Side-chain choices for a minibinder against colipase-like protein 2

A phenylalanine on a loop is the lone aromatic residue at this site on colipase-like protein 2. The rest of the site mixes leucines, isoleucines and other nonpolar residues with a few polar and charged ones, mostly in loops.

The target sequence: MAAALALVAGILAGAGLPRWSALPHFKKSITDRCFHHSECFSGCCLLDLDSGGAFCAPRARRTMICLPQTKGAVNIICPCRVGLTCISEDLMCSRRCHII

The starting binder, 72 residues long: GPHPPMSKEELENLANRALIRINQHVRKGNRARGRKILEIVVAFIKSPAPSPGDRDAVVRSFREKAERILAQ

Folding the sequences together gives this model.
């Protein structure tokens, strides 16, 4: 005679929005729309020169072309991954990421 | 998001870096790509942002420099 009555306890609540977005440190993934580099897990909000939108993008890997982190909210070329430095080995060459 | 709009200095820095990308393409013989980048960056700078005067000044300076590069 198990009690069907237990099922009447219904969800009473407080249908508040999910709290996940309220957590400190929530950040956006690669390809998510962004307006500031701090929104991105990668730390790079990149103006996509094909679409004209700005999206979270990966930081430059070893040997990839880079520029230092811009002062502004959005980059044209991403800075290097943590542990790499963005330098030019020759004054005539583009900067690339090197192991520190 | 809640971030403030880009300042004039921030927009000028973005524009200067865009000139680097335009020049790279022109040196490779790809002026069409350089011109596309010019159009995209101008549209981005003109989007909702700091005062209209600051945006207009940045756009004028950027266009002038980019057109000289594209004419090479």
């Amino acid at each position: 005679m198990a009690a069907a009555l237990a099922l009447v306890a219904g969800i009473l609540a407080g249908a508040g929005l999910p709290r996940w977005s309220a957590l400190p440190h929530f950040k956006k993934s690669i390809t998510d729309r962004c307006f500031h580099h701090s929104e991105c897990f990668s730390g790079c909000c990149l103006l996509d020169l094909d679409s004209g939108g700005a999206f979270c993008a990966p930081r430059a890997r070893r040997t990839m072309i880079c520029l230092p982190q811009t002062k502004g909210a959005v980059n044209i070329i991403c800075p290097c991954r943590v542990g790499l430095t963005c330098i030019s080995e020759d004054l005539m060459c583009s900067r690339r990421c090197h192991i520190i | 998001g809640p971030h403030p709009p880009m300042s004039k200095e921030e927009l000028e820095n973005l524009a200067n870096r865009a000139l680097i990308r335009i020049n790279q393409h022109v040196r490779k013989g790809n002026r069409a790509r350089g011109r596309k980048i010019l159009e995209i960056v101008v549209a981005f700078i003109k989007s909702p942002a700091p005062s209209p005067g600051d945006r207009d000044a940045v756009v004028r300076s950027f266009r002038e420099k980019a057109e000289r590069i594209l004419a090479q």

Every structure here is computed, and each verdict on binding comes from rating a predicted interface, with nothing measured. Each trial makes one mutation in the binder and compares the result with the reference, meaning the best design so far.

Assume valine is introduced in place of Leu14, in the first helix. Is binding predicted to drop? Yes, it is, and the starting design remains the reference. Valine is shorter and less suited to helices, but neither design can be placed reliably on the target, so contacts cannot explain the result.

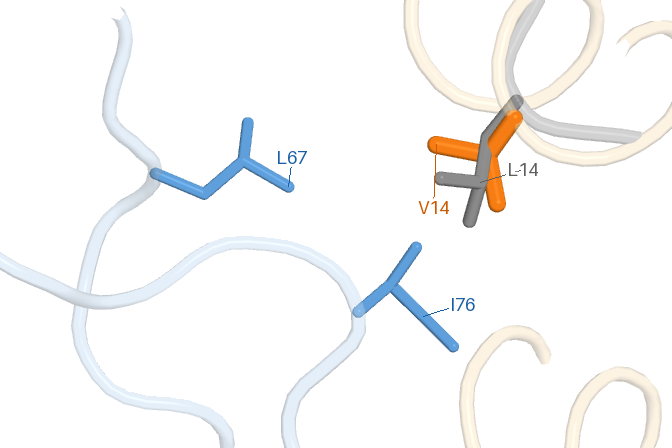
Valine (orange) in place of Leu14 (gray), with target Leu67 and Ile76 (blue) and the old binder laid onto the new pose. Here and below, any dashes link polar atoms that lie close in one sampled model; the text follows the consensus of the predictions, so the two can differ.

Should proline in place of His3, in the opening loop, be avoided? No, it boosts predicted binding, and this variant becomes the reference. The binder now takes a well-defined position, with its Pro3 against target Phe35. Proline rings often pack well on aromatic rings, which may account for the gain.

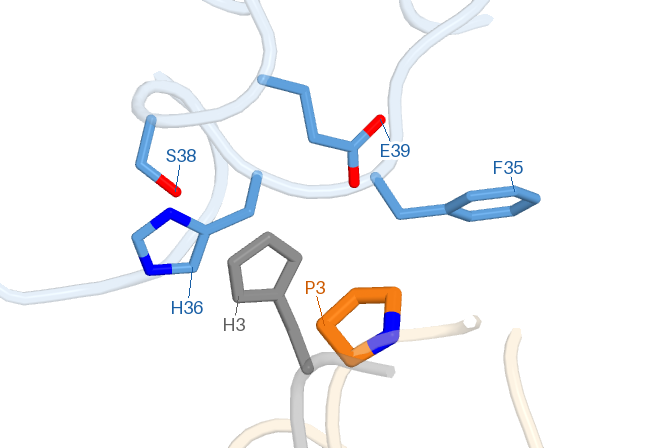
Proline in place of His3, with target Phe35, His36, Ser38 and Glu39.

Would swapping the reference for a variant with leucine in place of Phe44 improve predicted binding? No, it is a large setback. From the second helix, Phe44 rests against target Leu47 and Val74, whereas with leucine the binder's placement becomes uncertain. The smaller side chain probably cannot cover this nonpolar patch as the ring does.

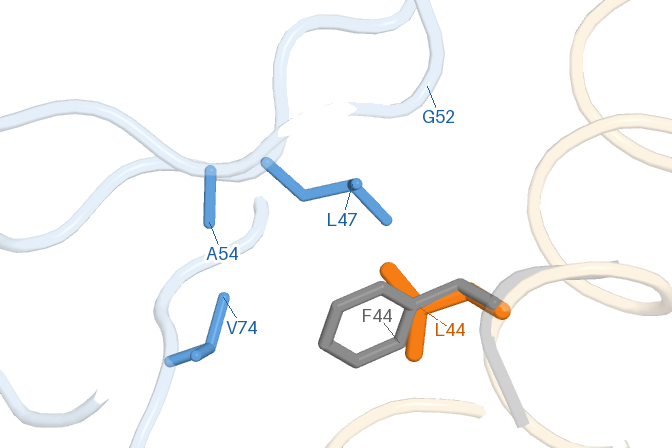
Leucine in place of Phe44, overlaid on the earlier pose, with target Leu47, Gly52, Ala54 and Val74.

Is leucine in place of Ile37, in the second helix, predicted to be an improvement on the reference? No, it is a long step backward. Ile37 leans on target Leu49, and the variant has no dependable binding position. The two side chains are isomers, so the location of the branch seems to matter.

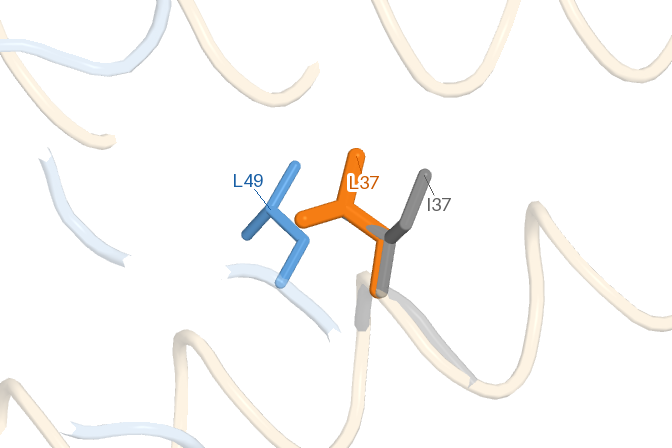
Leucine in place of Ile37, overlaid on the earlier pose, with target Leu49.

Does arginine in place of Pro48, in the second helix, damage predicted binding? It does not; modelled binding improves greatly, and the mutation joins Pro3 in the reference. Proline makes no lasting contact, while arginine reaches the backbone of target Phe35 and forms a hydrogen bond. Binder Pro4 also settles against that phenylalanine, and binder Glu10 gains a hydrogen bond to the backbone of target Ala73. These additions appear to outweigh the lost packing of binder Arg33 on target Leu49.

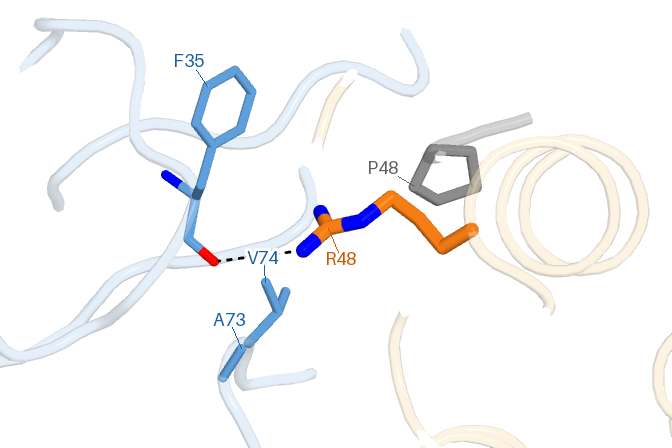
Arginine in place of Pro48, with target Phe35, Ala73 and Val74.

Good or bad for predicted binding: lysine in place of Arg55? Neither, and the reference is unchanged. This third-helix position keeps its positive charge, and neither side chain consistently touches the target.

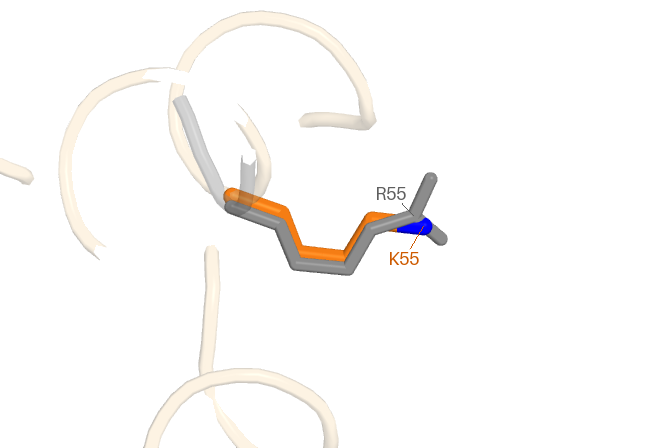
Lysine in place of Arg55, with no target residue near enough to draw.

Suppose leucine is put in place of Arg33, in the second helix. Is binding expected to fall? Yes, steeply. Arg33 forms a salt bridge with target Asp50 and a hydrogen bond to the backbone of target Leu49. A leucine side chain can supply neither, which may be why the variant finds no clear position on the target.

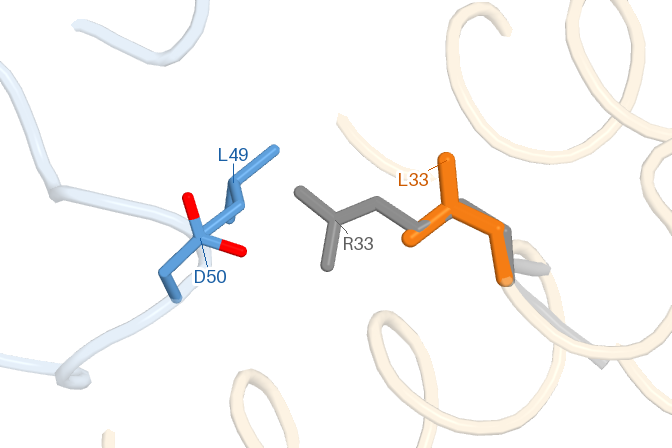
Leucine in place of Arg33, overlaid on the earlier pose, with target Leu49 and Asp50.

Should lysine in place of Arg48 be avoided? Yes, predicted binding drops. Lysine only grazes target Phe35, without the backbone hydrogen bond, and binder Pro4 loses its contact with the same residue. Positive charge alone seems insufficient without arginine's longer reach and broader hydrogen-bonding tip.

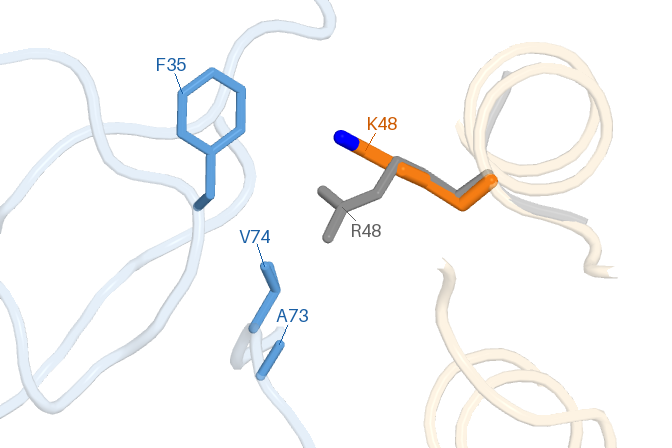
Lysine in place of Arg48, with target Phe35, Ala73 and Val74.

Would trading the reference for a variant with isoleucine in place of Arg48 improve computed binding? No, it is a major setback. Isoleucine has no stable contact with the target, and the hydrogen bond to target Phe35 disappears. Binder Pro4, Glu10 and Leu14 also lose their interactions with target Phe35, Ala73 and Val74 respectively, suggesting that arginine steadies a wider area.

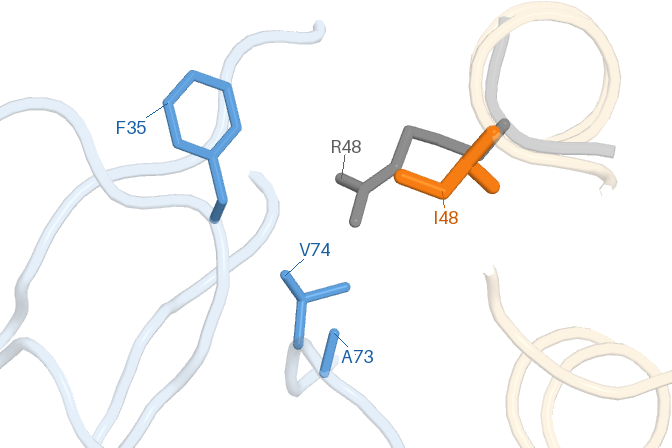
Isoleucine in place of Arg48, with target Phe35, Ala73 and Val74.

Against this target, is tyrosine in place of Glu10, in the first helix, predicted to improve on the reference? No, it falls far behind. Glutamate lies against target Gly72 and hydrogen-bonds to the backbone of target Ala73. Tyrosine touches target Lys71 and Gly72 without that bond, and binder Arg48 loses its own bond to target Phe35. The bulky ring may shift the binder enough to disturb this second contact.

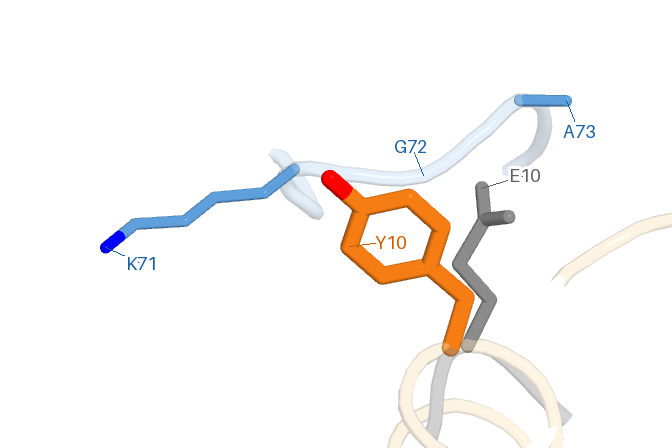
Tyrosine in place of Glu10, with target Lys71, Gly72 and Ala73.

Does tryptophan in place of Arg21, in the first helix, harm modelled binding? It does. Arginine lies along target Ile76 and Ile77, while tryptophan keeps the latter and exchanges the former for target Ile65. Binder Arg17 gains a hydrogen bond to target Thr70, so the contacts alone do not explain the decline, although the large ring may fit awkwardly.

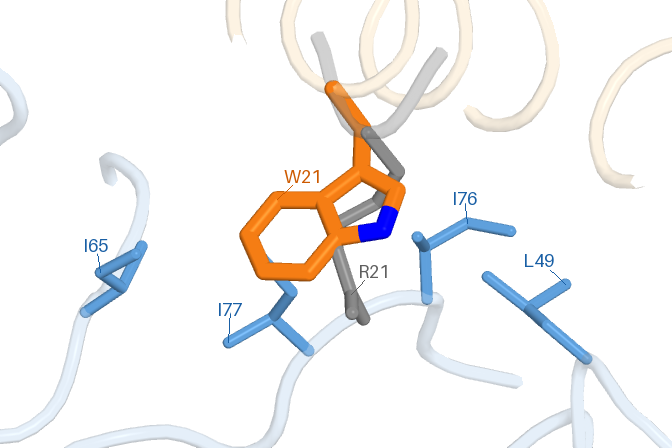
Tryptophan in place of Arg21, with target Leu49, Ile65, Ile76 and Ile77.

Is methionine in place of Glu10 good or bad for predicted binding? Neither, so glutamate stays. Methionine keeps the contact with target Gly72 and gives up the hydrogen bond to target Ala73. That bond therefore looks dispensable, which points to bulk or rigidity as tyrosine's likelier problem here.

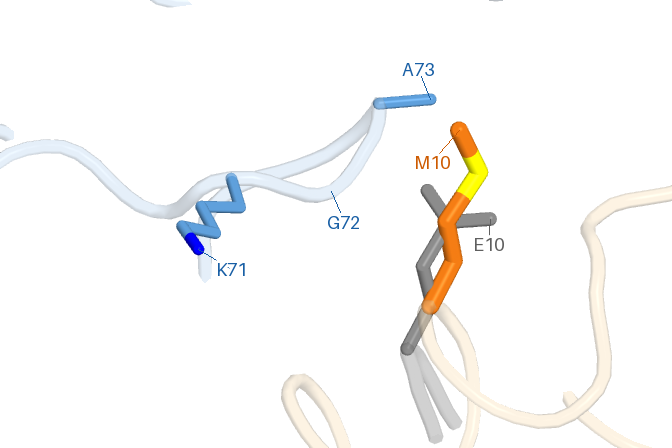
Methionine in place of Glu10, with target Lys71, Gly72 and Ala73.

Assume methionine is introduced in place of Arg48. Is binding predicted to drop? Yes, sharply. Methionine does not engage the target consistently, so the bond to target Phe35 goes, as does the one from binder Glu10 to target Ala73. A long, flexible chain apparently cannot serve here without arginine's hydrogen-bond donors.

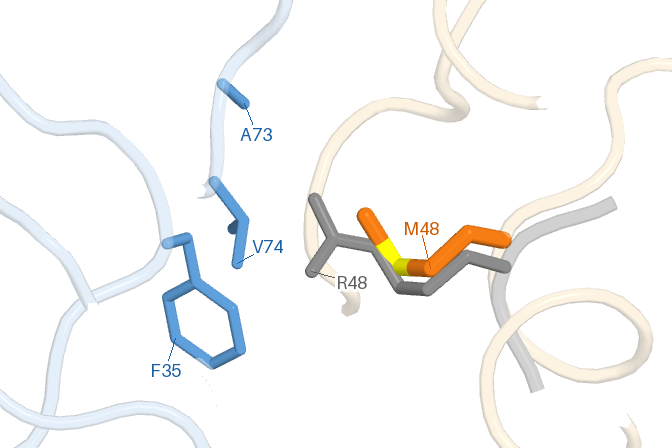
Methionine in place of Arg48, with target Phe35, Ala73 and Val74.

Should leucine in place of Phe62 be avoided? Not necessarily; it is predicted to be about neutral, and the reference stands. Neither residue at this third-helix position keeps in contact with the target, which probably explains why an exchange so costly at binder Phe44 is tolerated here.

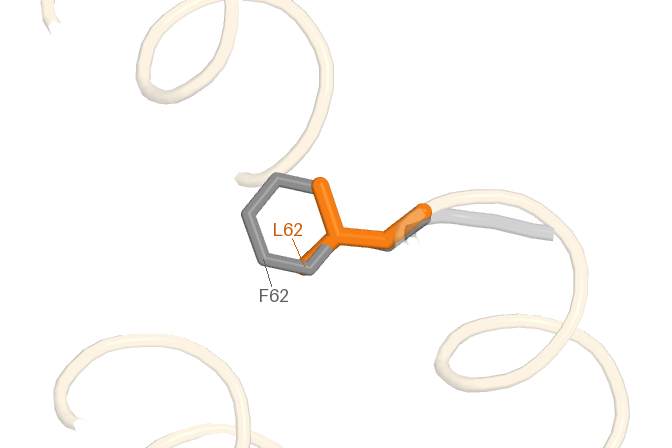
Leucine in place of Phe62, with no target residue near enough to draw.

Would switching to a variant with asparagine in place of Arg21 improve predicted binding? No, it is a setback. Where arginine packs against target Ile76 and Ile77, asparagine merely brushes them and target Leu49. Binder Arg17 also loses its hydrogen bond to the backbone of target Pro68. A short polar side chain seems a poor match for this greasy surface.

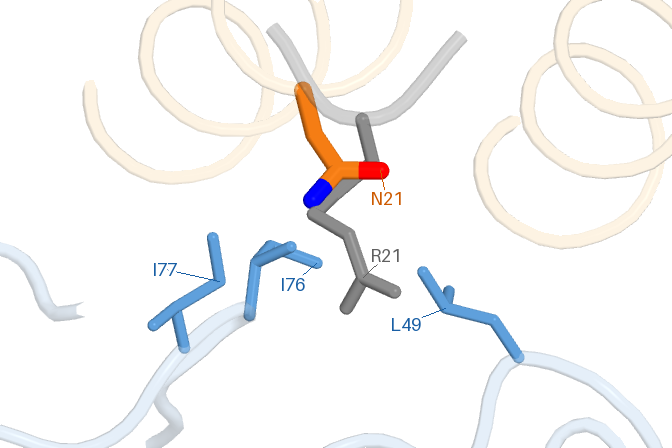
Asparagine in place of Arg21, with target Leu49, Ile76 and Ile77.

Now that the reference carries Arg48, is leucine in place of Ile37 predicted to be an improvement? No, it is again a large step backward. This time leucine does contact target Leu49, as isoleucine does, but binder Arg33 loses its hydrogen bond to that residue's backbone. Isoleucine's shape may help keep the neighbouring polar contact aligned.

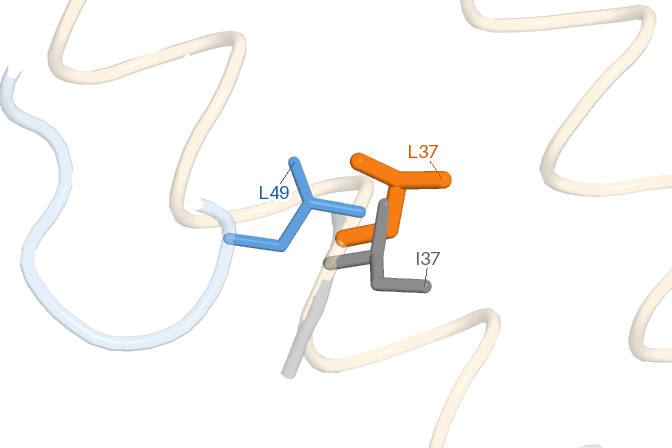
Leucine in place of Ile37, with target Leu49.

Does tyrosine in place of Arg21 damage computed binding? It does not; the prediction is roughly level, and the mutation is not carried forward. Packing moves from target Ile76 and Ile77 to target Leu49 and Ile77, while binder Arg17 stops resting on target Thr70. The gains and losses appear to balance.

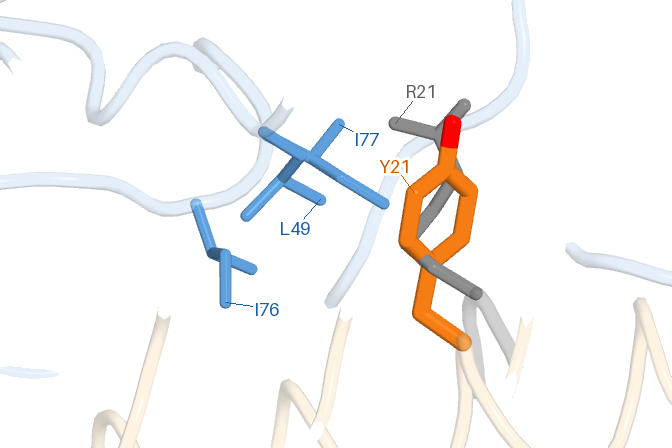
Tyrosine in place of Arg21, with target Leu49, Ile76 and Ile77.

Good or bad for predicted binding: lysine in place of Ile40, in the second helix? Very bad. Isoleucine sits against target Leu49 and Gly52. Lysine keeps the first contact and adds a hydrogen bond to the backbone of target Asp50, but binder Arg33 loses its bond to the backbone of target Leu49. A second positive side chain may compete with that arginine for the same loop.

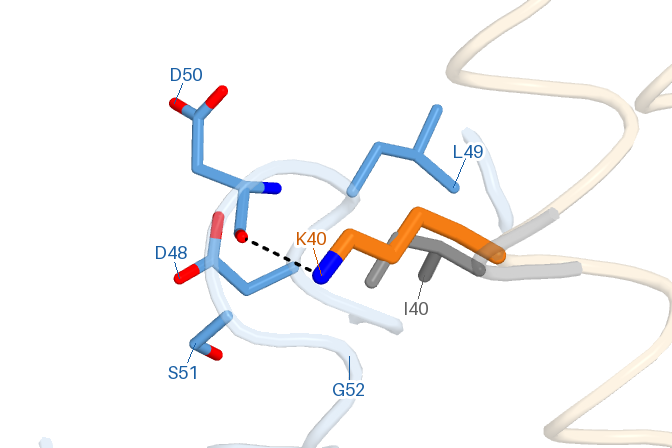
Lysine in place of Ile40, with target Asp48, Leu49, Asp50, Ser51 and Gly52.

Suppose valine is put in place of Arg21. Is binding predicted to drop? No, it is predicted to rise, and this variant becomes the reference. Of the two target isoleucines that arginine touches, valine keeps only Ile77. Elsewhere, binder Met6 gains contact with target Val74, and binder Arg17 loses its packing on target Thr70. A compact nonpolar side chain may let the first helix settle more comfortably.

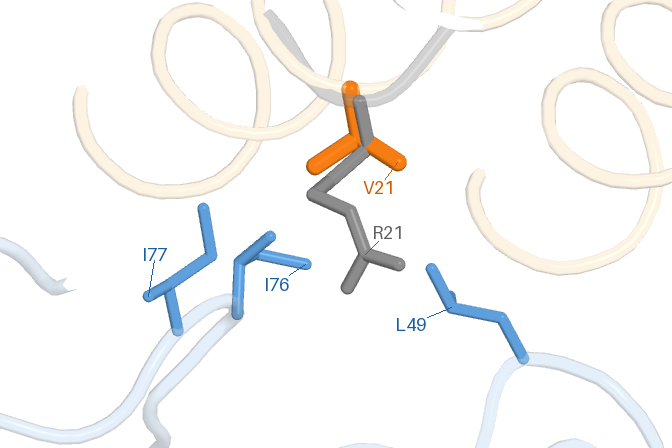
Valine in place of Arg21, with target Leu49, Ile76 and Ile77.

The best design of the series carries proline in place of His3, valine in place of Arg21 and arginine in place of Pro48. Its predicted binding is far better than that of the start, and its interface is modelled with confidence.

Its sequence: GPPPPMSKEELENLANRALIVINQHVRKGNRARGRKILEIVVAFIKSRAPSPGDRDAVVRSFREKAERILAQ

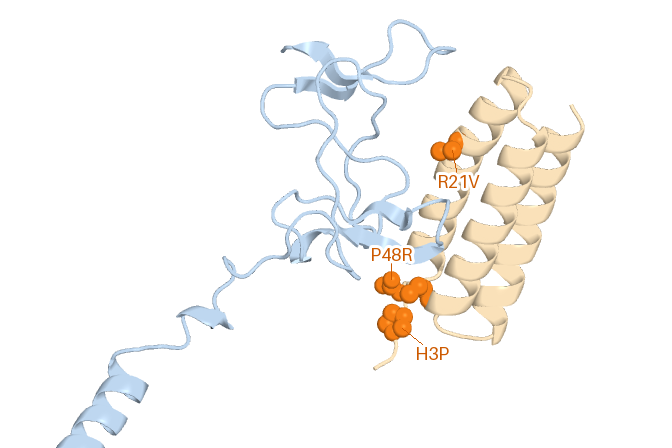
The final complex, with the target pale blue, the binder pale orange and the side chains that differ from the start as orange spheres.

The predictions favor a binder with a nonpolar face flanked by arginines that reach the target's backbone. Binder Arg48 bonds to target Phe35, and lysine, isoleucine, methionine and proline all fall short there. Binder Arg33 engages target Leu49 and Asp50, a role leucine cannot fill. Proline is preferred to histidine at binder position 3, where it joins Pro4 against target Phe35.

On the nonpolar face, shape appears to count as much as greasiness. The models favor phenylalanine at binder position 44, against target Leu47 and Val74, and isoleucines at binder positions 37 and 40, against target Leu49. At binder position 21, beside target Ile77, valine does best, arginine and tyrosine come next, and tryptophan and asparagine trail. Binder Leu14, which lies on target Val74 and Ile76 in the final model, is preferred to valine, though that comparison rests on uncertain structures.

Binder position 10 accepts glutamate or methionine, and positions 55 and 62 tolerate the conservative mutations tried. Besides the loss of either flanking arginine, the predictions argue most strongly against leucine at binder position 37 or 44, tyrosine at 10 and lysine at 40.